Designing an antibody Fv against a Rhizobium deaminating enzyme

The surface covered by this antibody Fv was a patch of strands and loops on a glycine/D-amino acid oxidase-like deaminating enzyme from Rhizobium, possibly represented here by one domain. Every structure and outcome below was computed, and none was measured.

Target: MALHLWTKPVTVEARATGGRIRIPSPDRALEYMMNEWPTLEEGQAYKEAKQAMLDAAEGNIDPESARQAFIAALEEGEVYVFDK

Starting design: VH: EVQLQESGPSLVKPSQTLSLTCSVTGDSVPRGNWSWIRKFPGNKLEYMGYIHYTGDTYYHPSLKSRISITRDTSKNQYYLQLNSVTTEDTATYYCASEDEMVWGAGTTVTVSS VL: DIVLTQSPATLSVTPGDSVSLSCRASQSITENLHWYQQKSHESPRLLIKYVDELASGIPSRFSGSGSGTDFTLSINSVETEDFGMYFCQQDYDRPWTFGGGTKLEIK

A model of the two together, with the target as the first chain:
């Protein structure tokens, strides 16, 4: 299995427990966005990050640019990021 | 190579407020997540709380009525304030970087008459 | 609160021995388990994060394993600088908690 790992994972707060979730890749970020996103609304940063995660999986975007797009979506959704 | 150094009084009287400063070098306080942890006599560690880079805070529930964590971005410092201390607050207090998981040297505070 | 129980409380060994330290959680914490070392008169130092990831600068004789509720820190061929206290810590659920520690001492 080929993994597209970020050099630096994104660590976020799990809203339900207050624990830390380590998100090491665009694939895991997309899974988080689809299954664990804490709000019902999808803002502009959310939509851009979703596309960036898909583009990263296909090698169509720089991995760090995808990481920053994901962080922007997290901040838009008021998800605390511990390891920017 | 982030470094943290606690400073403040070593002796505080019961019912007073304990105030500690953490001075940070090698990283930017407004961009990071910063915590306070204390170690009681007998080696029990307690996670007291943290300040997130957004400025929001989390506090241990048993301390929530008496604890405050704040920061001063111009000095690159953050602070612990613990009100109404008792002898049970005697401990070594550490500041720590949550992002780097690195601790300061610690400062021992005794609460005694 | 999630209780972390470390055993044994004290472990006496001769340099060169291999040892294992146990940390047991009162409920599953998945892989949110970190290990710290604290020597006398020093601050805690991160050894391992997320069960098995060695922190920067930590010798490869340290390793970690486990998941869920049962976790182990292993030291292959203990060296004299390894003596001190070892703490596990969880950040799975608030409040974040530490184990009671294991003292590794020379015999």
């Amino acid at each position: 299995m080929a993994l597209h790992l970020w050099t630096k994972p994104v660590t976020v707060e799990a809203r339900a427990t207050g624990g830390r979730i380590r998100i090491p890749s665009p694939d895991r970020a997309l899974e988080y966005m689809m299954n664990e996103w804490p709000t019902l609304e999808e803002g502009q940063a959310y939509k851009e990050a979703k596309q960036a995660m898909l583009d990263a999986a296909e090698g169509n975007i720089d991995p760090e640019s995808a990481r920053q797009a994901f962080i922007a979506a997290l901040e838009e959704g008021e998800v605390y990021v511990f390891d920017k | 190579e982030v470094q943290l150094q606690e400073s403040g009084p070593s002796l505080v009287k019961p019912s007073q407020t304990l105030s500690l400063t953490c001075s940070v070098t090698g990283d930017s306080v407004p961009r990071g997540n910063w915590s306070w942890i204390r170690k009681f006599p007998g080696n029990k560690l307690e996670y007291m709380g943290y300040i997130h880079y957004t400025g929001d805070t989390y506090y241990h529930p048993s301390l929530k009525s008496r604890i405050s964590i704040t920061r001063d971005t111009s000095k690159n410092q953050y602070y612990l304030q613990l009100n109404s201390v008792t002898t049970e607050d005697t401990a070594t207090y550490y500041c720590a970087s949550e992002d780097e998981m690195v601790w300061g040297a610690g400062t021992t505070v005794t609460v005694s008459s | 609160d999630i209780v972390l129980t470390q055993s044994p409380a004290t472990l006496s060994v001769t340099p060169g021995d291999s040892v294992s330290l146990s940390c047991r959680a009162s409920q599953s914490i998945t892989e949110n388990l970190h290990w710290y070392q604290q020597k006398s008169h020093e601050s805690p130092r991160l050894l391992i994060k997320y069960v098995d990831e060695l922190a920067s600068g930590i010798p490869s004789r340290f390793s970690g394993s486990g998941s869920g509720t049962d976790f182990t820190l292993s030291i292959n061929s203990v060296e004299t600088e390894d003596f001190g206290m070892y703490f596990c810590q969880q950040d799975y659920d608030r409040p974040w908690t530490f184990g009671g520690g294991t003292k590794l001492e020379i015999k």

Antibody residues are marked HC (heavy chain) or LC (light chain) and numbered sequentially along each chain. Unmarked residues belong to the target.

1. The first trial changed HC tyrosine 53 to histidine and LC aspartate 93 to leucine. The starting design had no reliable pose from which to read contacts. Predicted recognition of the target was better, and both changes were kept. HC His53 rested against Tyr80 and LC Leu93 against Thr17, and either may have helped seat the antibody.

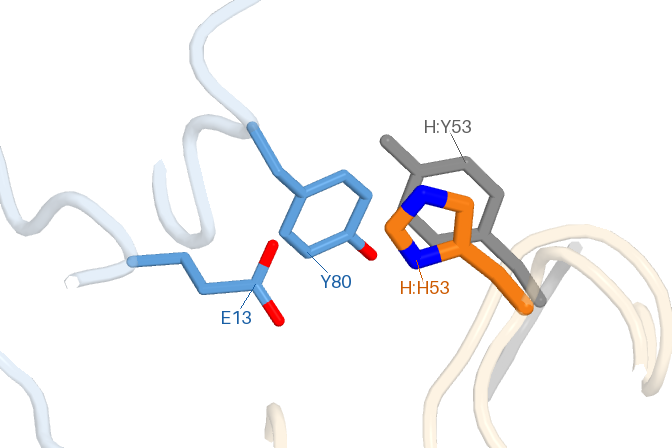
HC tyrosine 53 to histidine near Glu13 and Tyr80, with the old binder overlaid on the new pose (old side chain gray, new orange, target residues blue). Each close-up shows one of several predicted models, with close polar atoms joined by dashes; the text follows the consensus of the predictions, so the two can differ.

2. HC asparagine 33, which grazed Glu13, Tyr80 and Phe82, was changed to methionine, and HC methionine 101, which grazed Arg20, to tyrosine. The computed consequence was strengthened binding, and both were carried forward. HC Met33 lay against Tyr80 and Phe82, suitable partners for a flexible nonpolar chain, while HC Tyr101 hydrogen-bonded to Arg20. Their contributions could not be separated.

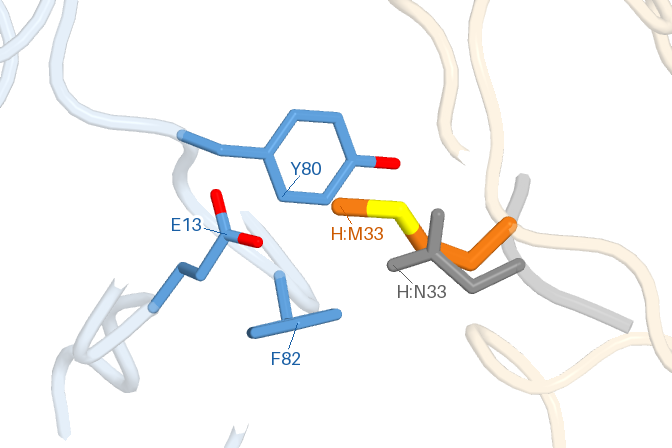
HC asparagine 33 to methionine, with Glu13, Tyr80 and Phe82.

3. HC histidine 52, which packed against and hydrogen-bonded to Glu13 and Arg15, was changed to arginine. The variant was predicted to grip less firmly than the best design so far and was dropped. HC Arg52 formed a salt bridge with Glu13 but left Arg15, as did HC Asp56. Histidine, often neutral, probably suited these oppositely charged neighbors better.

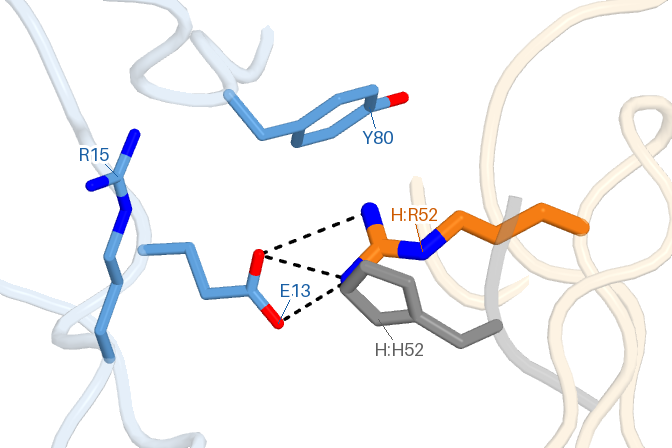
HC histidine 52 to arginine, with Glu13, Arg15 and Tyr80.

4. HC histidine 53, lying against Tyr80, was changed to arginine, and LC leucine 93, against Thr17, to tyrosine. Relative to the best design so far, the modelled interaction was much weaker, and neither was kept. No reliable pose remained, so crowding by either larger side chain was only a conjecture.

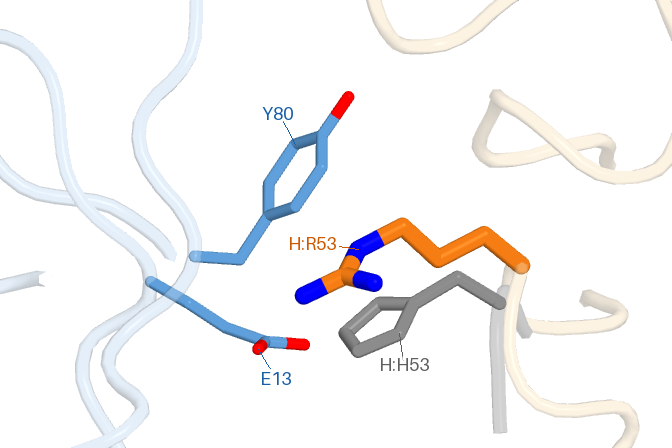
HC histidine 53 to arginine, with Glu13 and Tyr80.

5. LC proline 95, which had no consistent target contact, was changed to leucine. This was classed as affinity-enhancing in the prediction and was retained. The leucine made no consistent contact either, but LC Asp91 gained packing and a backbone hydrogen bond with Arg20, and HC Tyr101 also packed there, while some Arg15 contacts lapsed. Removing proline's constraint may have let the third LC binding loop settle differently.

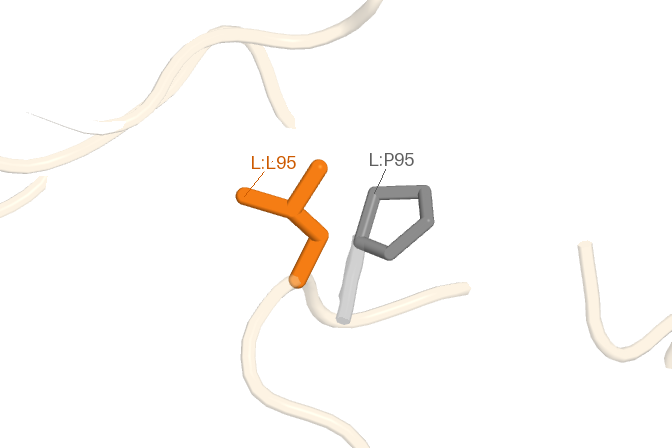
LC proline 95 to leucine, with no target residue near enough to draw.

6. LC asparagine 32, hydrogen-bonded to the Arg20 backbone, was changed to leucine, and LC leucine 93, against Thr17, back to aspartate. Affinity was estimated to be close to that of the best design so far, which stayed in place. LC Leu32 packed against Arg20 and Arg22, whereas LC Asp93 only brushed Gly19. Gains and losses may have cancelled.

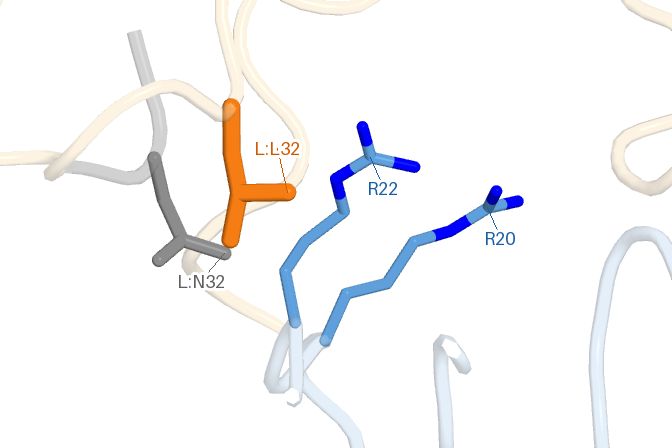
LC asparagine 32 to leucine, with Arg20 and Arg22.

7. LC asparagine 32 was changed to histidine, and LC arginine 94 to asparagine. The former had bonded to the Arg20 backbone; the latter had a salt bridge with Glu13, a backbone bond with Thr17 and packing against Gly18. Predicted recognition was far poorer, and the pair was discarded. LC His32 preserved its bond, but LC Asn94 kept only the Gly18 contact, and LC Asp91 lost its backbone bond with Arg20. The third LC loop may have been unseated.

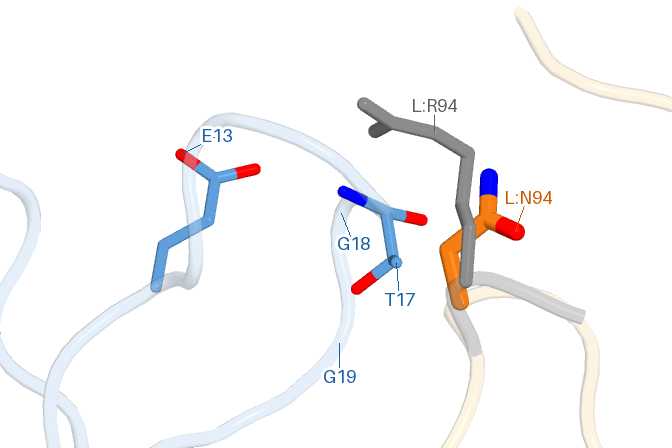
LC arginine 94 to asparagine, with Glu13, Thr17, Gly18 and Gly19.

8. HC histidine 53, against Tyr80, was changed to arginine, alongside LC tyrosine 50, against Arg22, to phenylalanine. The expected consequence was weakened binding, and both were dropped. HC Arg53 still met Tyr80, and LC Phe50 touched Thr11, Arg20 and Arg22. LC Asp52 gained a salt bridge with Arg22, while LC Arg94 lost its bridge to Glu13. These contacts did not clearly explain the decline.

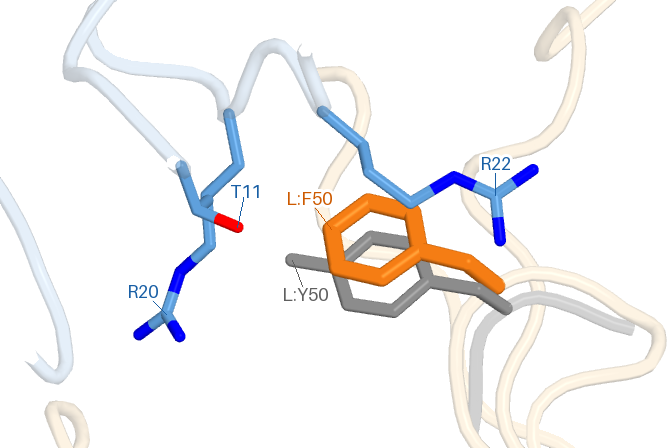
LC tyrosine 50 to phenylalanine, with Thr11, Arg20 and Arg22.

9. HC aspartate 99, hydrogen-bonded to Tyr80, was changed to asparagine, as was HC tyrosine 101, which bonded to and lay against Arg20. The variant was predicted to grip about as firmly as the best design so far and was not adopted. HC Asn99 kept the Tyr80 bond and added one to the Phe82 backbone, perhaps offsetting the loss of steady contact at HC 101.

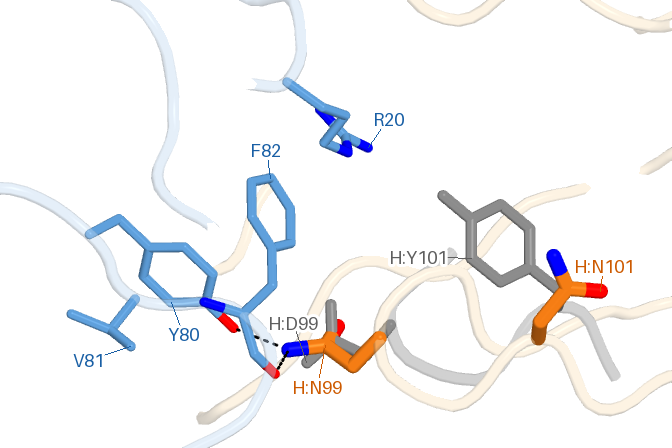
HC aspartate 99 and tyrosine 101 to asparagine, with Arg20, Tyr80, Val81 and Phe82.

10. HC aspartate 99, with its bond to Tyr80, was changed to tryptophan. This made the computed interaction much weaker, and the aspartate stayed. HC Trp99 packed against Phe82 and bonded to its backbone, but gave up Tyr80. Taken with the asparagine variant, this suggested a preference for a small polar side chain able to bond to Tyr80.

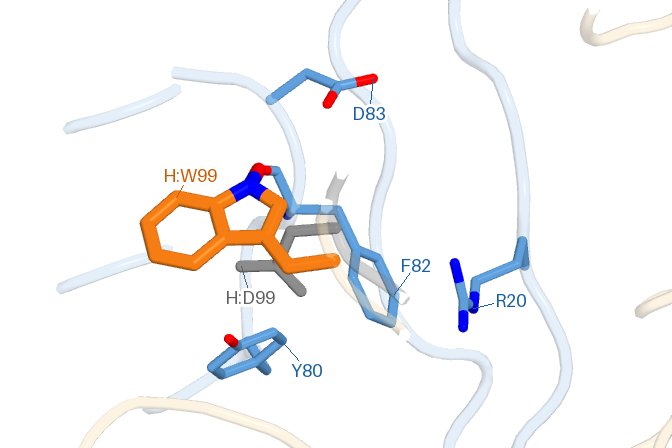
HC aspartate 99 to tryptophan, with Arg20, Tyr80, Phe82 and Asp83.

11. HC glycine 32, which brushed Tyr80, was changed to lysine, and HC glutamate 98, which held Arg20 by a salt bridge and a backbone hydrogen bond, to leucine. The pair was predicted to be affinity-enhancing and was kept. HC Lys32 still only brushed Tyr80, and HC Leu98 retained just the backbone bond. Elsewhere, HC Tyr47 and HC Tyr50 gained bonds to the backbones of Thr17 and Arg15, respectively, while HC Met33 left Phe82. A shift in seating may have outweighed the lost salt bridge.

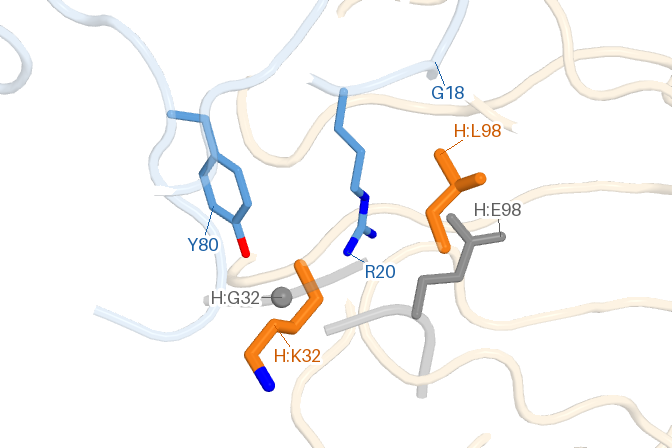
HC glutamate 98 to leucine and glycine 32 to lysine, with Gly18, Arg20 and Tyr80.

12. LC aspartate 91, which engaged Arg20 through packing, a backbone bond and a salt bridge, was changed to threonine. LC arginine 94, by now only grazing Thr17 and Gly19, was changed to asparagine. Estimated affinity was far lower than that of the best design so far, and neither was retained. LC Thr91 lost only the salt bridge, LC Asn94 grazed Thr17, and HC Tyr47 lost its Thr17 bond. The missing acid was a plausible cause, but LC Asn94 had also appeared in trial 7.

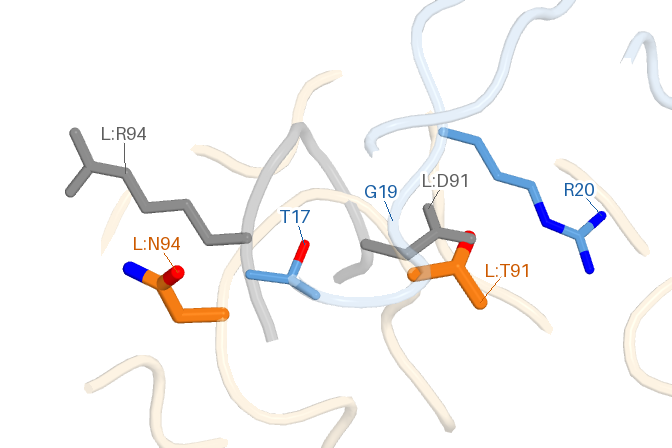
LC aspartate 91 to threonine and arginine 94 to asparagine, with Thr17, Gly19 and Arg20.

13. HC arginine 31, which brushed Tyr80, was changed to glycine, and HC leucine 98, whose backbone bonded to Arg20, to phenylalanine. Modelled recognition was poorer, and the changes were dropped. HC Gly31 still brushed Tyr80, while HC Phe98 kept the bond and reached Phe82. However, HC Tyr47 and HC Tyr50 lost their bonds to the target backbone, suggesting that the seating gained in trial 11 had been disturbed.

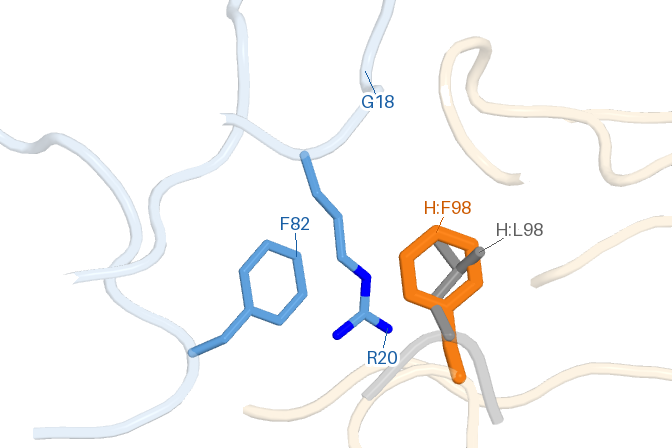
HC leucine 98 to phenylalanine, with Gly18, Arg20 and Phe82.

14. HC methionine 33, against Tyr80, was changed to threonine, and LC leucine 93 to valine. The leucine had packed against Ile21 and bonded through its backbone to Thr17 and Arg20. The predicted consequence was greatly weakened binding, and both were discarded. No dependable pose emerged. The shorter, beta-branched replacements may have fallen short of their partners.

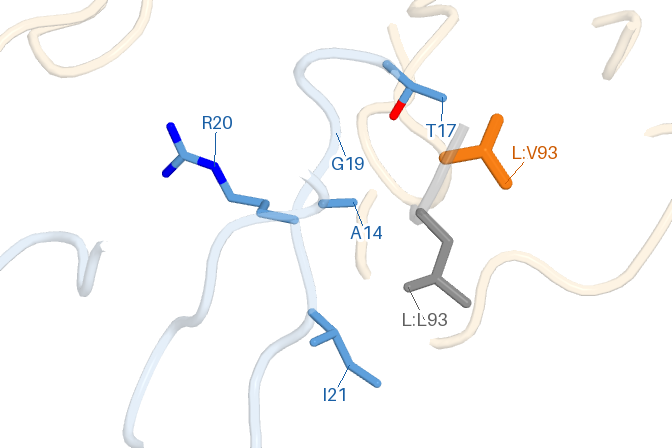
LC leucine 93 to valine, with the variant overlaid on the earlier pose beside Ala14, Thr17, Gly19, Arg20 and Ile21.

15. HC tyrosine 58, against Arg15 and Ala16, was changed to tryptophan, and LC asparagine 32, bonded to the Arg20 backbone, to tyrosine. This binder was expected to grip far less firmly than the best design so far and was set aside. It could not be placed reliably, perhaps because one or both larger rings lacked room.

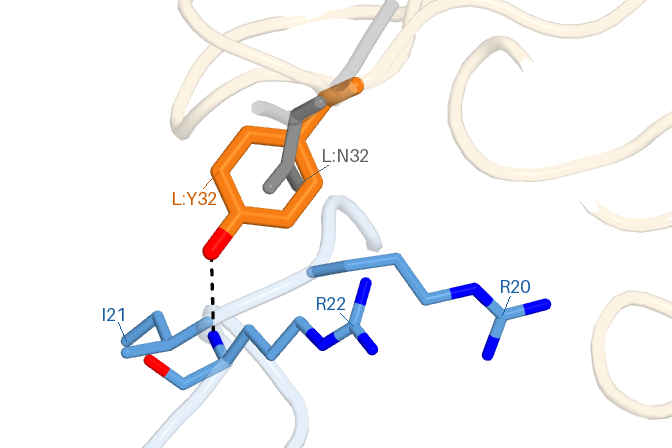
LC asparagine 32 to tyrosine, with Arg20, Ile21 and Arg22.

The best design overall came from trial 11, with a confidently modelled interface and far better predicted binding than the start. It carried HC Lys32, Met33, His53, Leu98 and Tyr101, together with LC Leu93 and Leu95.

Final design: VH: EVQLQESGPSLVKPSQTLSLTCSVTGDSVPRKMWSWIRKFPGNKLEYMGYIHHTGDTYYHPSLKSRISITRDTSKNQYYLQLNSVTTEDTATYYCASLDEYVWGAGTTVTVSS VL: DIVLTQSPATLSVTPGDSVSLSCRASQSITENLHWYQQKSHESPRLLIKYVDELASGIPSRFSGSGSGTDFTLSINSVETEDFGMYFCQQDYLRLWTFGGGTKLEIK

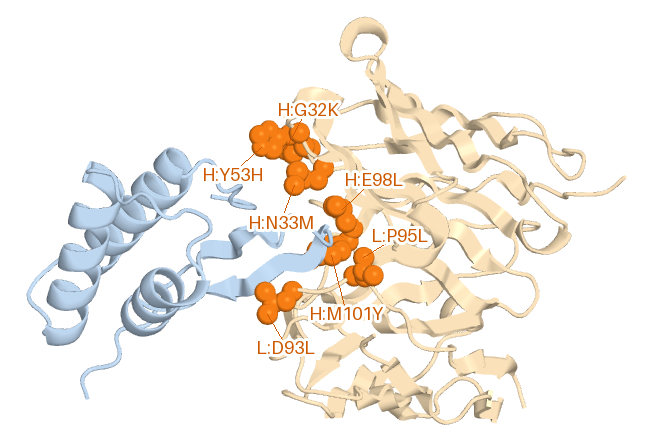
The final complex, with the target pale blue, the binder pale orange and side chains differing from the start as orange spheres.

The predictions favored a binder that surrounded Arg20 with an acid at LC 91, tyrosines at HC 101 and LC 50, and hydrogen bonds from LC Asn32 and the backbones of LC 91, LC 93 and HC 98. Nearby, LC Glu53 paired with Arg22, and LC Tyr92 and LC Leu93 covered Ile21. The stretch from Glu13 to Gly18 suited histidine at HC 52 and aromatic side chains at HC 47, 50 and 58 and LC 96, with leucine favored over proline at LC 95. Tyr80 suited packing from HC Met33 and HC His53 and a small hydrogen-bonding side chain at HC 99.

The clearest changes to avoid were arginine at HC 52 and tryptophan at HC 99, each tested alone. Arginine at HC 53 and asparagine at LC 94 fared poorly twice, though always alongside another change. Added bulk or a new salt bridge did not ensure better predicted binding, particularly when existing hydrogen bonds were lost.